Computed binding of a nanobody to a bacterial carbohydrate-binding protein: effects of sequence substitutions

The target was a carbohydrate-binding protein from Bacillota, a phylum of bacteria; the sequence used may be one domain of it. The binder was a nanobody, a single antibody domain that contacts its target mainly through three loops, CDR1 to CDR3. Residues in both chains are numbered sequentially from the first one shown.

Target sequence: MHHERVNVIPEIPRRGSEVSIKYKGILFENGADAIWMHYGFDGWSNVADLQMEKQHDGFYCKVKAEGRKDLNLCFKDSADHWDNNMGINWNIPIR

Starting binder sequence: QVQLQESGGGLVQPGGSLRLSCSASGSVNSNFLFGWYRQALGKQRELVANILGSGSALYIDSVKGRFTISRDNAKNMVYLQMNSLKPEDTAVYFCNAQDLGGGGPGGGENYWGQGTQVTVSS

Predicted structure:
Amino acid sequence: MHHERVNVIPEIPRRGSEVSIKYKGILFENGADAIWMHYGFDGWSNVADLQMEKQHDGFYCKVKAEGRKDLNLCFKDSADHWDNNMGINWNIPIR
Amino acid sequence: QVQLQESGGGLVQPGGSLRLSCSASGSVNSNFLFGWYRQALGKQRELVANILGSGSALYIDSVKGRFTISRDNAKNMVYLQMNSLKPEDTAVYFCNAQDLGGGGPGGGENYWGQGTQVTVSS
């Protein structure tokens, strides 16, 4: 999907399948010790938070693609700082 | 509601120095991440350095050791000291402010200045 700060595998997940998320954006670059993925489906329905696993090259998690249209993402750290991609977030299509 | 204004750009010989200033006005707080970005002719805008309210700073590899970002929270000023300038540093430099404490996907504001030209030429 992106050569940027968020990698999603597969890039266009099937509904009901597992999606792997890697985050290496501004919160990671500025040394956050813990990051949660704040996510929802189909325009931010059923919002939840999932704590990501820290690795040397970013933060990782997996979620099930439960939406009909898209998976919506942004990120927060333990200091209540948010990375919402300059307000546009990440919106991953689901097929 | 934050307004950013850059100053300090100009024409300088290779090896020279410049100090860019960014004045922030409006509702600035400690959760703001301030940054300097640059855009060379025909290229995409790229991060140069950023700094948290704590003073923690991040630099891209090409400017480490030559550039220093700093902030004066009392005056709402952000600075970029640029030493040992090279022709490849030629670009328009933009001040950026991100409110990291805005809360959630619809929160936070992202602000840009209008830019200041830095030209390094022999």
């Amino acid at each position: 999907m992106h050569h940027e700060r968020v990698n999603v595998i597969p890039e266009i997940p099937r509904r009901g399948s597992e999606v792997s998320i890697k985050y290496k954006g501004i919160l990671f670059e500025n040394g956050a010790d813990a990051i949660w993925m704040h996510y929802g489906f189909d325009g931010w329905s059923n919002v939840a938070d999932l704590q990501m696993e820290k690795q040397h090259d970013g933060f990782y998690c997996k979620v099930k693609a439960e939406g009909r249209k898209d998976l919506n993402l942004c990120f927060k750290d333990s200091a209540d700082h948010w990375d919402n991609n300059m307000g546009i977030n990440w919106n991953i299509p689901i097929r | 509601q934050v307004q950013l204004q850059e100053s300090g750009g100009g024409l300088v010989q290779p090896g020279g120095s410049l100090r860019l200033s960014c004045s922030a006005s409006g509702s600035v707080n400690s959760n703001f991440l301030f940054g300097w970005y640059r855009q060379a002719l025909g290229k995409q805008r790229e991060l140069v350095a950023n700094i948290l309210g704590s003073g923690s700073a991040l630099y891209i590899d090409s400017v480490k050791g030559r550039f220093t970002i700093s902030r004066d929270n009392a005056k709402n000023m952000v600075y970029l000291q640029m030493n040992s300038l090279k022709p490849e540093d030629t670009a328009v430099y933009f001040c950026n402010a991100q409110d990291l404490g805005g809360g959630g996907p619809g929160g936070g504001e992202n602000y840009w200045g209008q830019g200041t030209q830095v030209t390094v030429s022999s």

All structures and outcomes below are computed, not measured: they come from a model's own rating of the interface, and whether any candidate really binds is unknown.

The site combined helix residues Ile26, Glu29 and Asn30 of the target with strand residues His38, Cys74, His81 and Trp82 and loop residues Trp44, Asn84, Met86 and Asn89. In the starting model, the binder's CDR1 and CDR2 covered the helix, with Asn31 of CDR1 reaching His81. CDR3 ran along the strands and loops, placing Pro105 against His38, Trp44 and Cys74. Each candidate below was compared with the template, the best design up to that point.

1. The first substitution was L58F, in CDR2, and it was predicted to help binding to the target by a large margin. Leu58 had rested on the target's Glu29, and Phe58 stayed there. The binder's unchanged Asn50 also gained hydrogen bonds to Glu29 and Asn30. The larger aromatic ring may have filled this edge of the interface better. L58F was carried into the template.

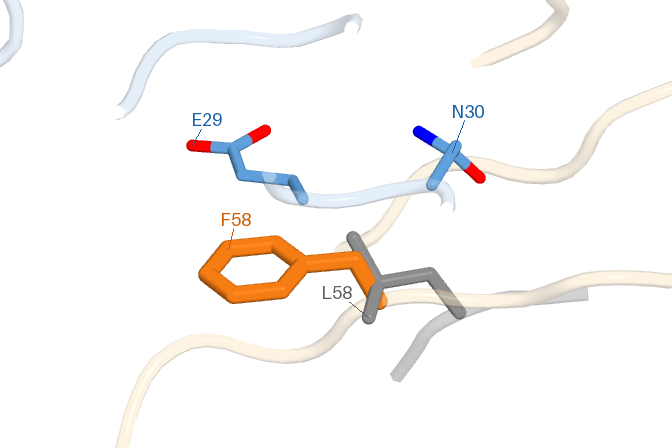
Close-up of L58F with target residues Glu29 and Asn30; the old side chain is gray, the new one orange and the target's residues blue. Dashes in these pictures mark polar contacts in a single prediction; only those that persist from model to model count as bonds in the text.

2. Under L33P, in CDR1, the predicted affinity of the binder moved sharply downward. Leu33 had made nonpolar contact with the target's Ile26; with Pro33 the model gave no reliable placement, so no new contacts can be described. Proline's rigid ring probably disturbed the loop's backbone. The template was unchanged.

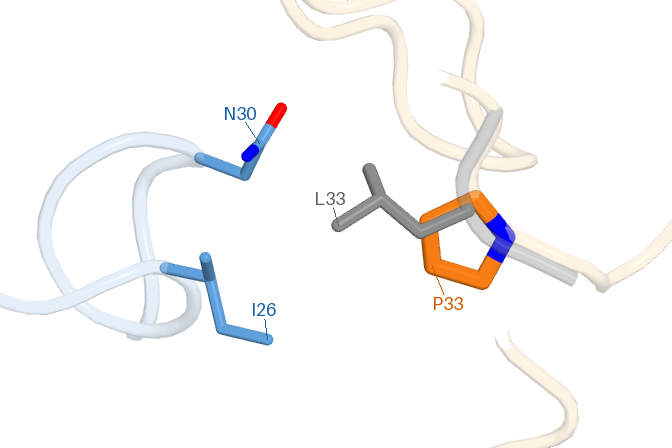
Close-up of L33P, laid onto the earlier design's pose, with target residues Ile26 and Asn30.

3. With P105D, in CDR3, the binder was predicted to bind the target much less tightly. Pro105 had touched His38, Trp44 and Cys74, and its backbone had hydrogen-bonded to the target's Asn84 and Asn89. Asp105 kept only Trp44. The pose shifted, and hydrogen bonds from the binder's Asn31, Asn50 and Gly104 to His81, Glu29 and Asn84 disappeared. A charged side chain was probably a poor substitute for proline's compact, nonpolar ring. The template stayed as it was.

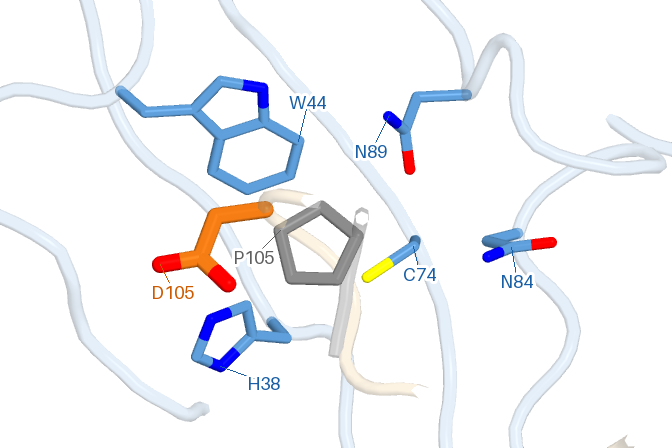
Close-up of P105D with target residues His38, Trp44, Cys74, Asn84 and Asn89.

4. Substitution L100S, in CDR3; predicted binding: greatly weakened relative to the template. In the template, Leu100 lay against the target's Ile26 and His81 and paired backbone to backbone with Trp82. The model could not place Ser100 with confidence. Serine is smaller and more polar, so it probably could not replace leucine's nonpolar contact. The candidate was set aside.

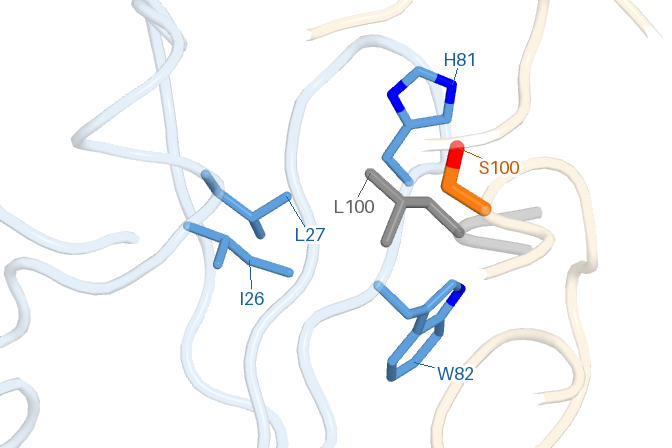
Close-up of L100S, laid onto the earlier design's pose, with target residues Ile26, Leu27, His81 and Trp82.

5. Against the target, the G106K candidate was predicted to perform on par with the template. Gly106, in CDR3, had only grazed the target's Asn84, and Lys106 did the same. The hydrogen bond from the binder's Asn50 to Glu29 was lost, without a clear cost. The long, charged side chain was probably tolerated because position 106 contributed little contact. The substitution was not carried forward.

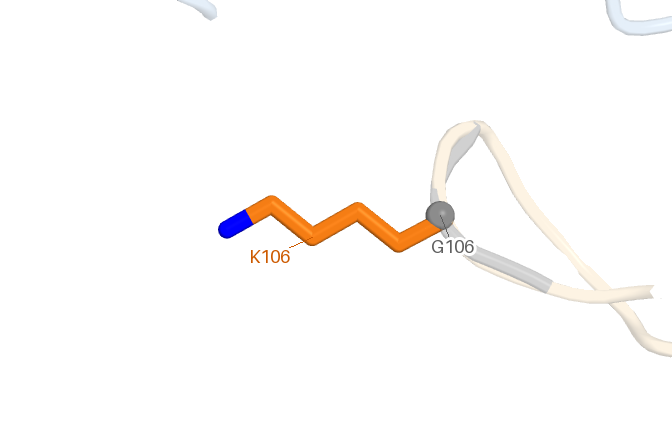
Close-up of G106K; no target residue is close enough to be drawn.

6. The next candidate paired L100E with G101N, both in CDR3, and the pair was predicted to hurt binding badly. Leu100 had held its contacts with the target's Ile26, His81 and Trp82, while Gly101 had come only marginally near Asp80. Neither new residue was placed reliably. A charged glutamate in a nonpolar contact is a likely problem, but the pair does not show how much each substitution contributed. The template was kept.

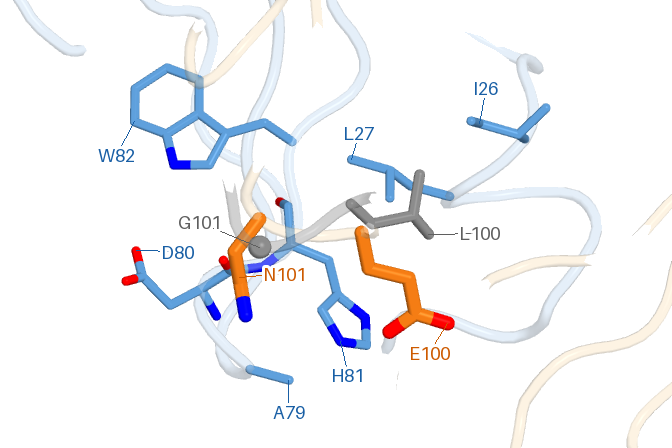
Close-up of L100E and G101N, laid onto the earlier design's pose, with target residues Ile26, Leu27, Ala79, Asp80, His81 and Trp82.

7. Under S56L, in CDR2, the predicted affinity moved far downward. Ser56 had made only slight contact with the target's Asn30, and Leu56 had no dependable position in the model. Leucine is bulkier and nonpolar, which may suit a place beside a polar asparagine poorly. The template did not change.

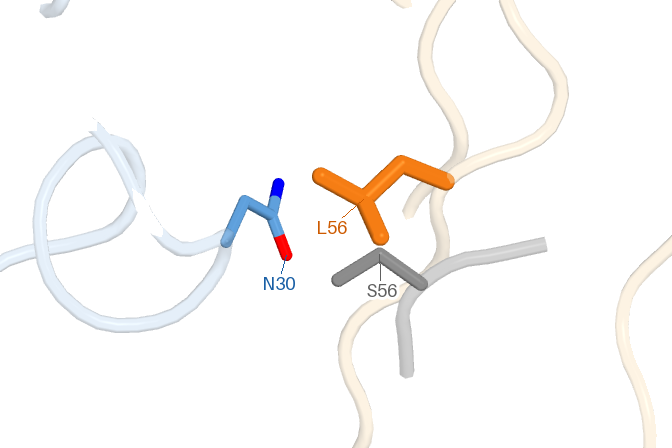
Close-up of S56L with target residue Asn30.

8. With L100F, the binder was predicted to bind the target much less tightly. Leu100 still supplied the contacts with Ile26 and His81 and the backbone pairing with Trp82; Phe100 could not be placed confidently. Phenylalanine is nonpolar too, so its larger, flat ring may simply have been too big here. The candidate was dropped.

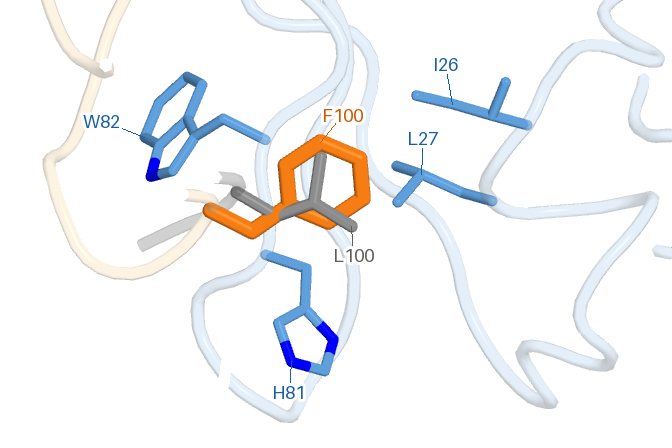
Close-up of L100F with target residues Ile26, Leu27, His81 and Trp82.

9. Substitutions G55S, in CDR2, and L100I, in CDR3; predicted binding: improved relative to the template. Residue 55 had no lasting contact with the target before or after. Ile100 kept His81 and the backbone pairing with Trp82 but gave up Ile26. The binder's Gly102 gained a backbone pairing with Asp80, while Asn31 lost its packing against His81. Isoleucine preserves leucine's nonpolar character and size in a different shape, which may have suited the site, though the two substitutions were not separated. Both were carried forward.

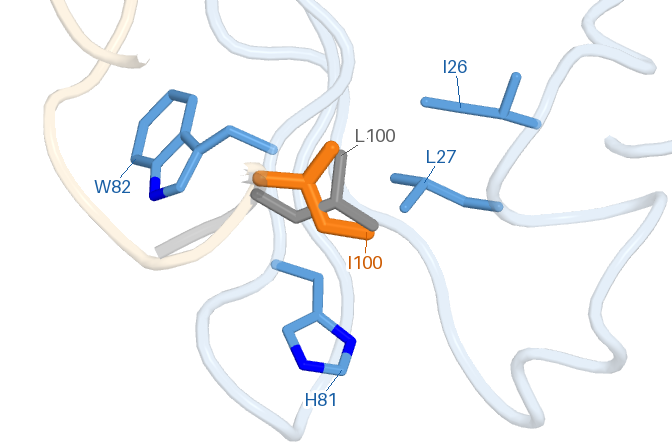
Close-up of L100I with target residues Ile26, Leu27, His81 and Trp82.

10. Against the target, the P105L candidate was predicted to perform far worse than the template. Pro105 had again contacted His38, Trp44 and Cys74, with backbone hydrogen bonds to Asn84 and Asn89. Leu105 was not confidently positioned. Leucine is nonpolar as well, so that property alone was apparently not enough; proline's compact, rigid shape may matter. The template was retained.

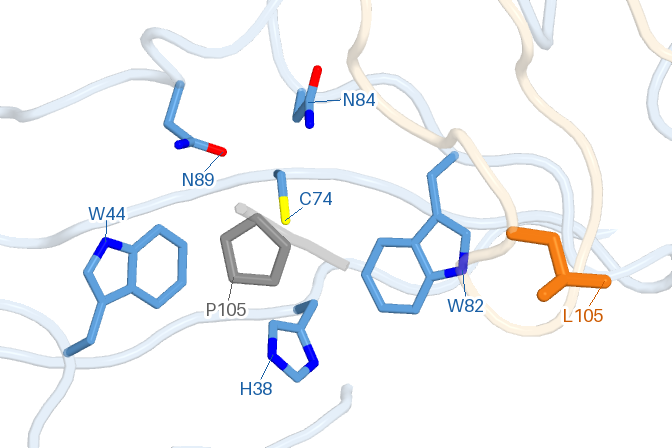
Close-up of P105L, laid onto the earlier design's pose, with target residues His38, Trp44, Cys74, Trp82, Asn84 and Asn89.

11. I100L and P105E, both in CDR3, were then combined, and together they were predicted to hurt binding severely. I100L restored the earlier leucine beside the target's His81 and Trp82, while P105E replaced the proline facing His38, Trp44 and Cys74. Neither residue could be placed with confidence. Glutamate brings charge in place of a nonpolar ring, a plausible source of harm, but the shares were not resolved. Neither substitution was kept.

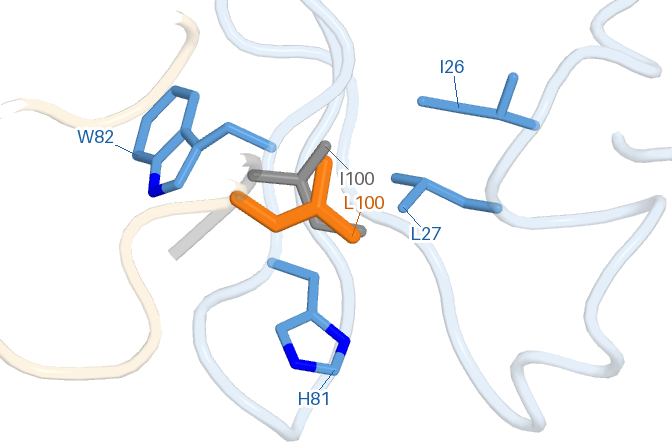
Close-up of I100L, laid onto the earlier design's pose, with target residues Ile26, Leu27, His81 and Trp82.

12. Under G104L with G107S, both in CDR3, the predicted affinity dropped steeply. Each glycine had offered a backbone hydrogen bond to the target's Asn84, and neither replacement had a trustworthy position. Glycine allows backbone shapes that other residues do not, so adding side chains may have disturbed the loop. The pair leaves open which substitution did more. The template was unchanged.

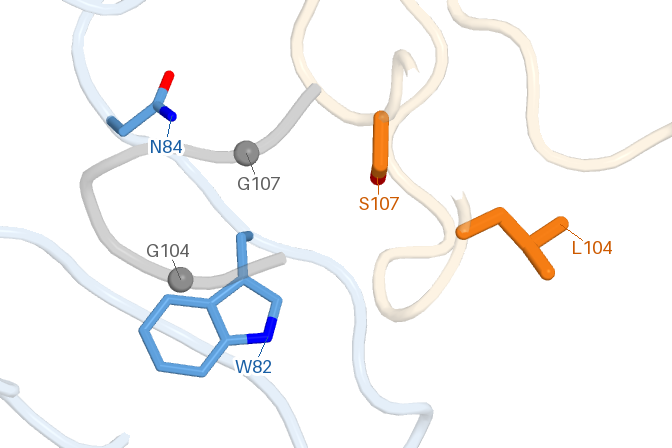
Close-up of G104L and G107S, laid onto the earlier design's pose, with target residues Trp82 and Asn84.

13. With P105G, the binder was predicted to bind the target far less tightly. The substitution removed the ring that had met His38, Trp44 and Cys74, and the model found no reliable position for Gly105. Glycine offers neither proline's nonpolar surface nor its rigidity, which probably explains the loss. Pro105 remained in the template.

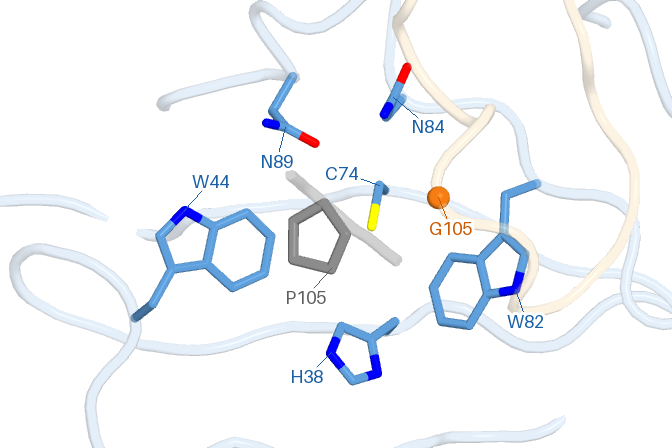
Close-up of P105G, laid onto the earlier design's pose, with target residues His38, Trp44, Cys74, Trp82, Asn84 and Asn89.

14. Substitutions N50H and A57Y, both in CDR2; predicted binding: unchanged relative to the template. Asn50 had hydrogen-bonded to the target's Glu29 and Asn30; His50 kept only the bond to Glu29. Ala57 had no steady contact, and Tyr57 merely brushed Glu29. Histidine can also hydrogen-bond, which may have limited the cost, although the two effects could have offset each other. Neither was carried forward.

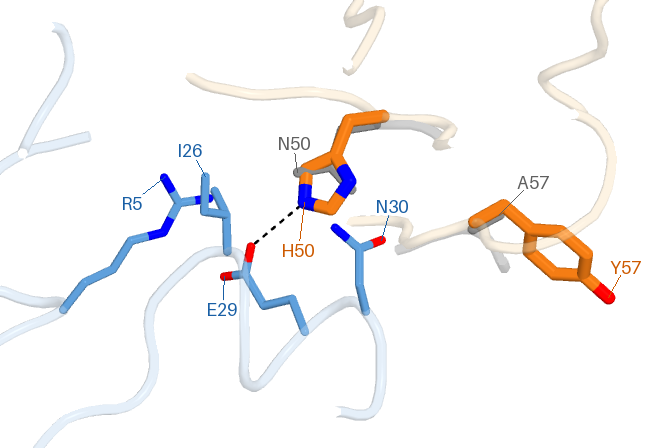
Close-up of N50H and A57Y with target residues Arg5, Ile26, Glu29 and Asn30.

15. Against the target, the candidate with L33I, in CDR1, and G104L, in CDR3, was predicted to perform far worse than the template. Ile33 kept the contact with Ile26. Leu104 lost the backbone hydrogen bond to Asn84 and only skimmed Trp82. Nearby, the binder's Gly102 lost its pairing with Asp80, and Pro105 lost Cys74 and its bond to Asn84. The added bulk at 104 may have displaced CDR3, but L33I was not tested alone. The template stood.

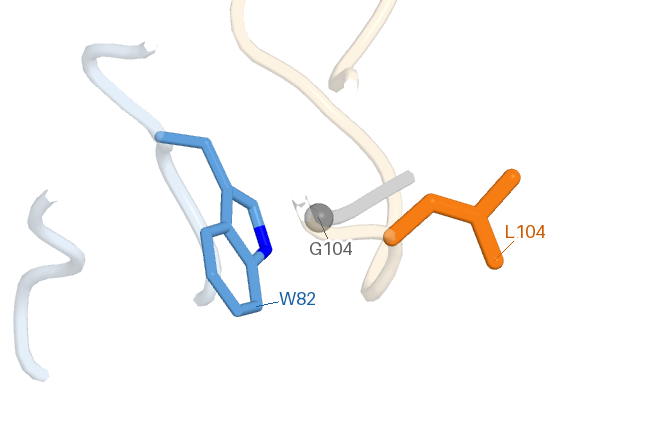
Close-up of G104L with target residue Trp82.

16. The next substitution was D99N, in CDR3, and it was predicted to help binding to the target. Neither Asp99 nor Asn99 made a steady contact with the target, so the contacts do not explain the gain. The change removed a negative charge at nearly constant size, but whether that mattered is unclear. D99N joined the template.

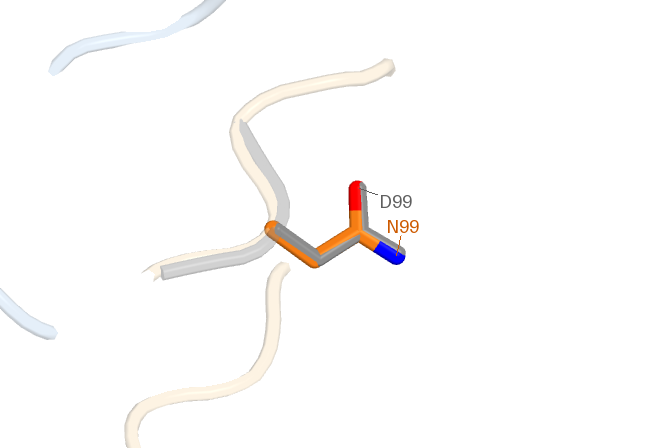
Close-up of D99N; no target residue is close enough to be drawn.

17. Under G107R, in CDR3, the predicted affinity moved downward. Arg107 kept the backbone hydrogen bond to the target's Asn84 that Gly107 had made. However, the binder's Asn31 lost its hydrogen bond to His81, and Pro105 lost its backbone bond to Asn84. Arginine's long, charged side chain may have disturbed these neighbors. The substitution was not adopted.

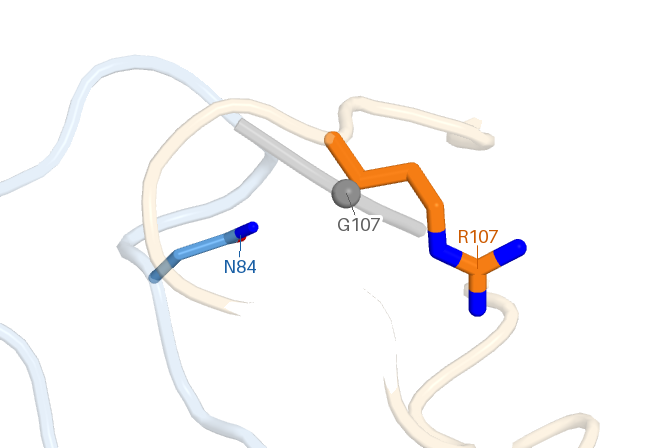
Close-up of G107R with target residue Asn84.

The best design overall carried L58F, G55S, L100I and D99N. It was predicted to bind far better than the starting design, with moderate confidence in its modelled interface.

Final binder sequence: QVQLQESGGGLVQPGGSLRLSCSASGSVNSNFLFGWYRQALGKQRELVANILGSSSAFYIDSVKGRFTISRDNAKNMVYLQMNSLKPEDTAVYFCNAQNIGGGGPGGGENYWGQGTQVTVSS

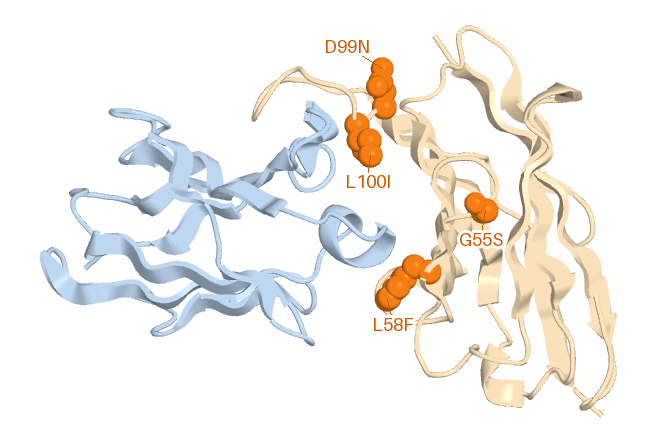
The whole final complex, with the target pale blue, the binder pale orange and the side chains that differ from the start shown as orange spheres.

What this target wants from a binder, as far as the predictions show, is a close nonpolar fit framed by hydrogen bonds. At position 105 they favor proline against His38, Trp44 and Cys74: aspartate, leucine and glycine each failed alone, and glutamate failed in a pair. At position 100 they favor a mid-sized aliphatic side chain beside His81. Serine and phenylalanine were both poor, glutamate failed alongside G101N, and isoleucine's advantage over leucine was seen only together with G55S.

Over the helix, the predictions favor phenylalanine at 58 against Glu29, leucine rather than proline at 33 near Ile26, and serine rather than leucine at 56 near Asn30. A hydrogen-bonding residue at 50 fits Glu29; asparagine served, and histidine was tolerated alongside A57Y. Glycine is the safer choice at 104 and 107, where the backbone meets Asn84, though only G107R was tested alone. Position 106 accepted lysine, and asparagine was favored at 99 for reasons the contacts do not show. The main things to avoid are replacing Pro105, putting a very small or bulky aromatic side chain at 100, and crowding the glycines of CDR3.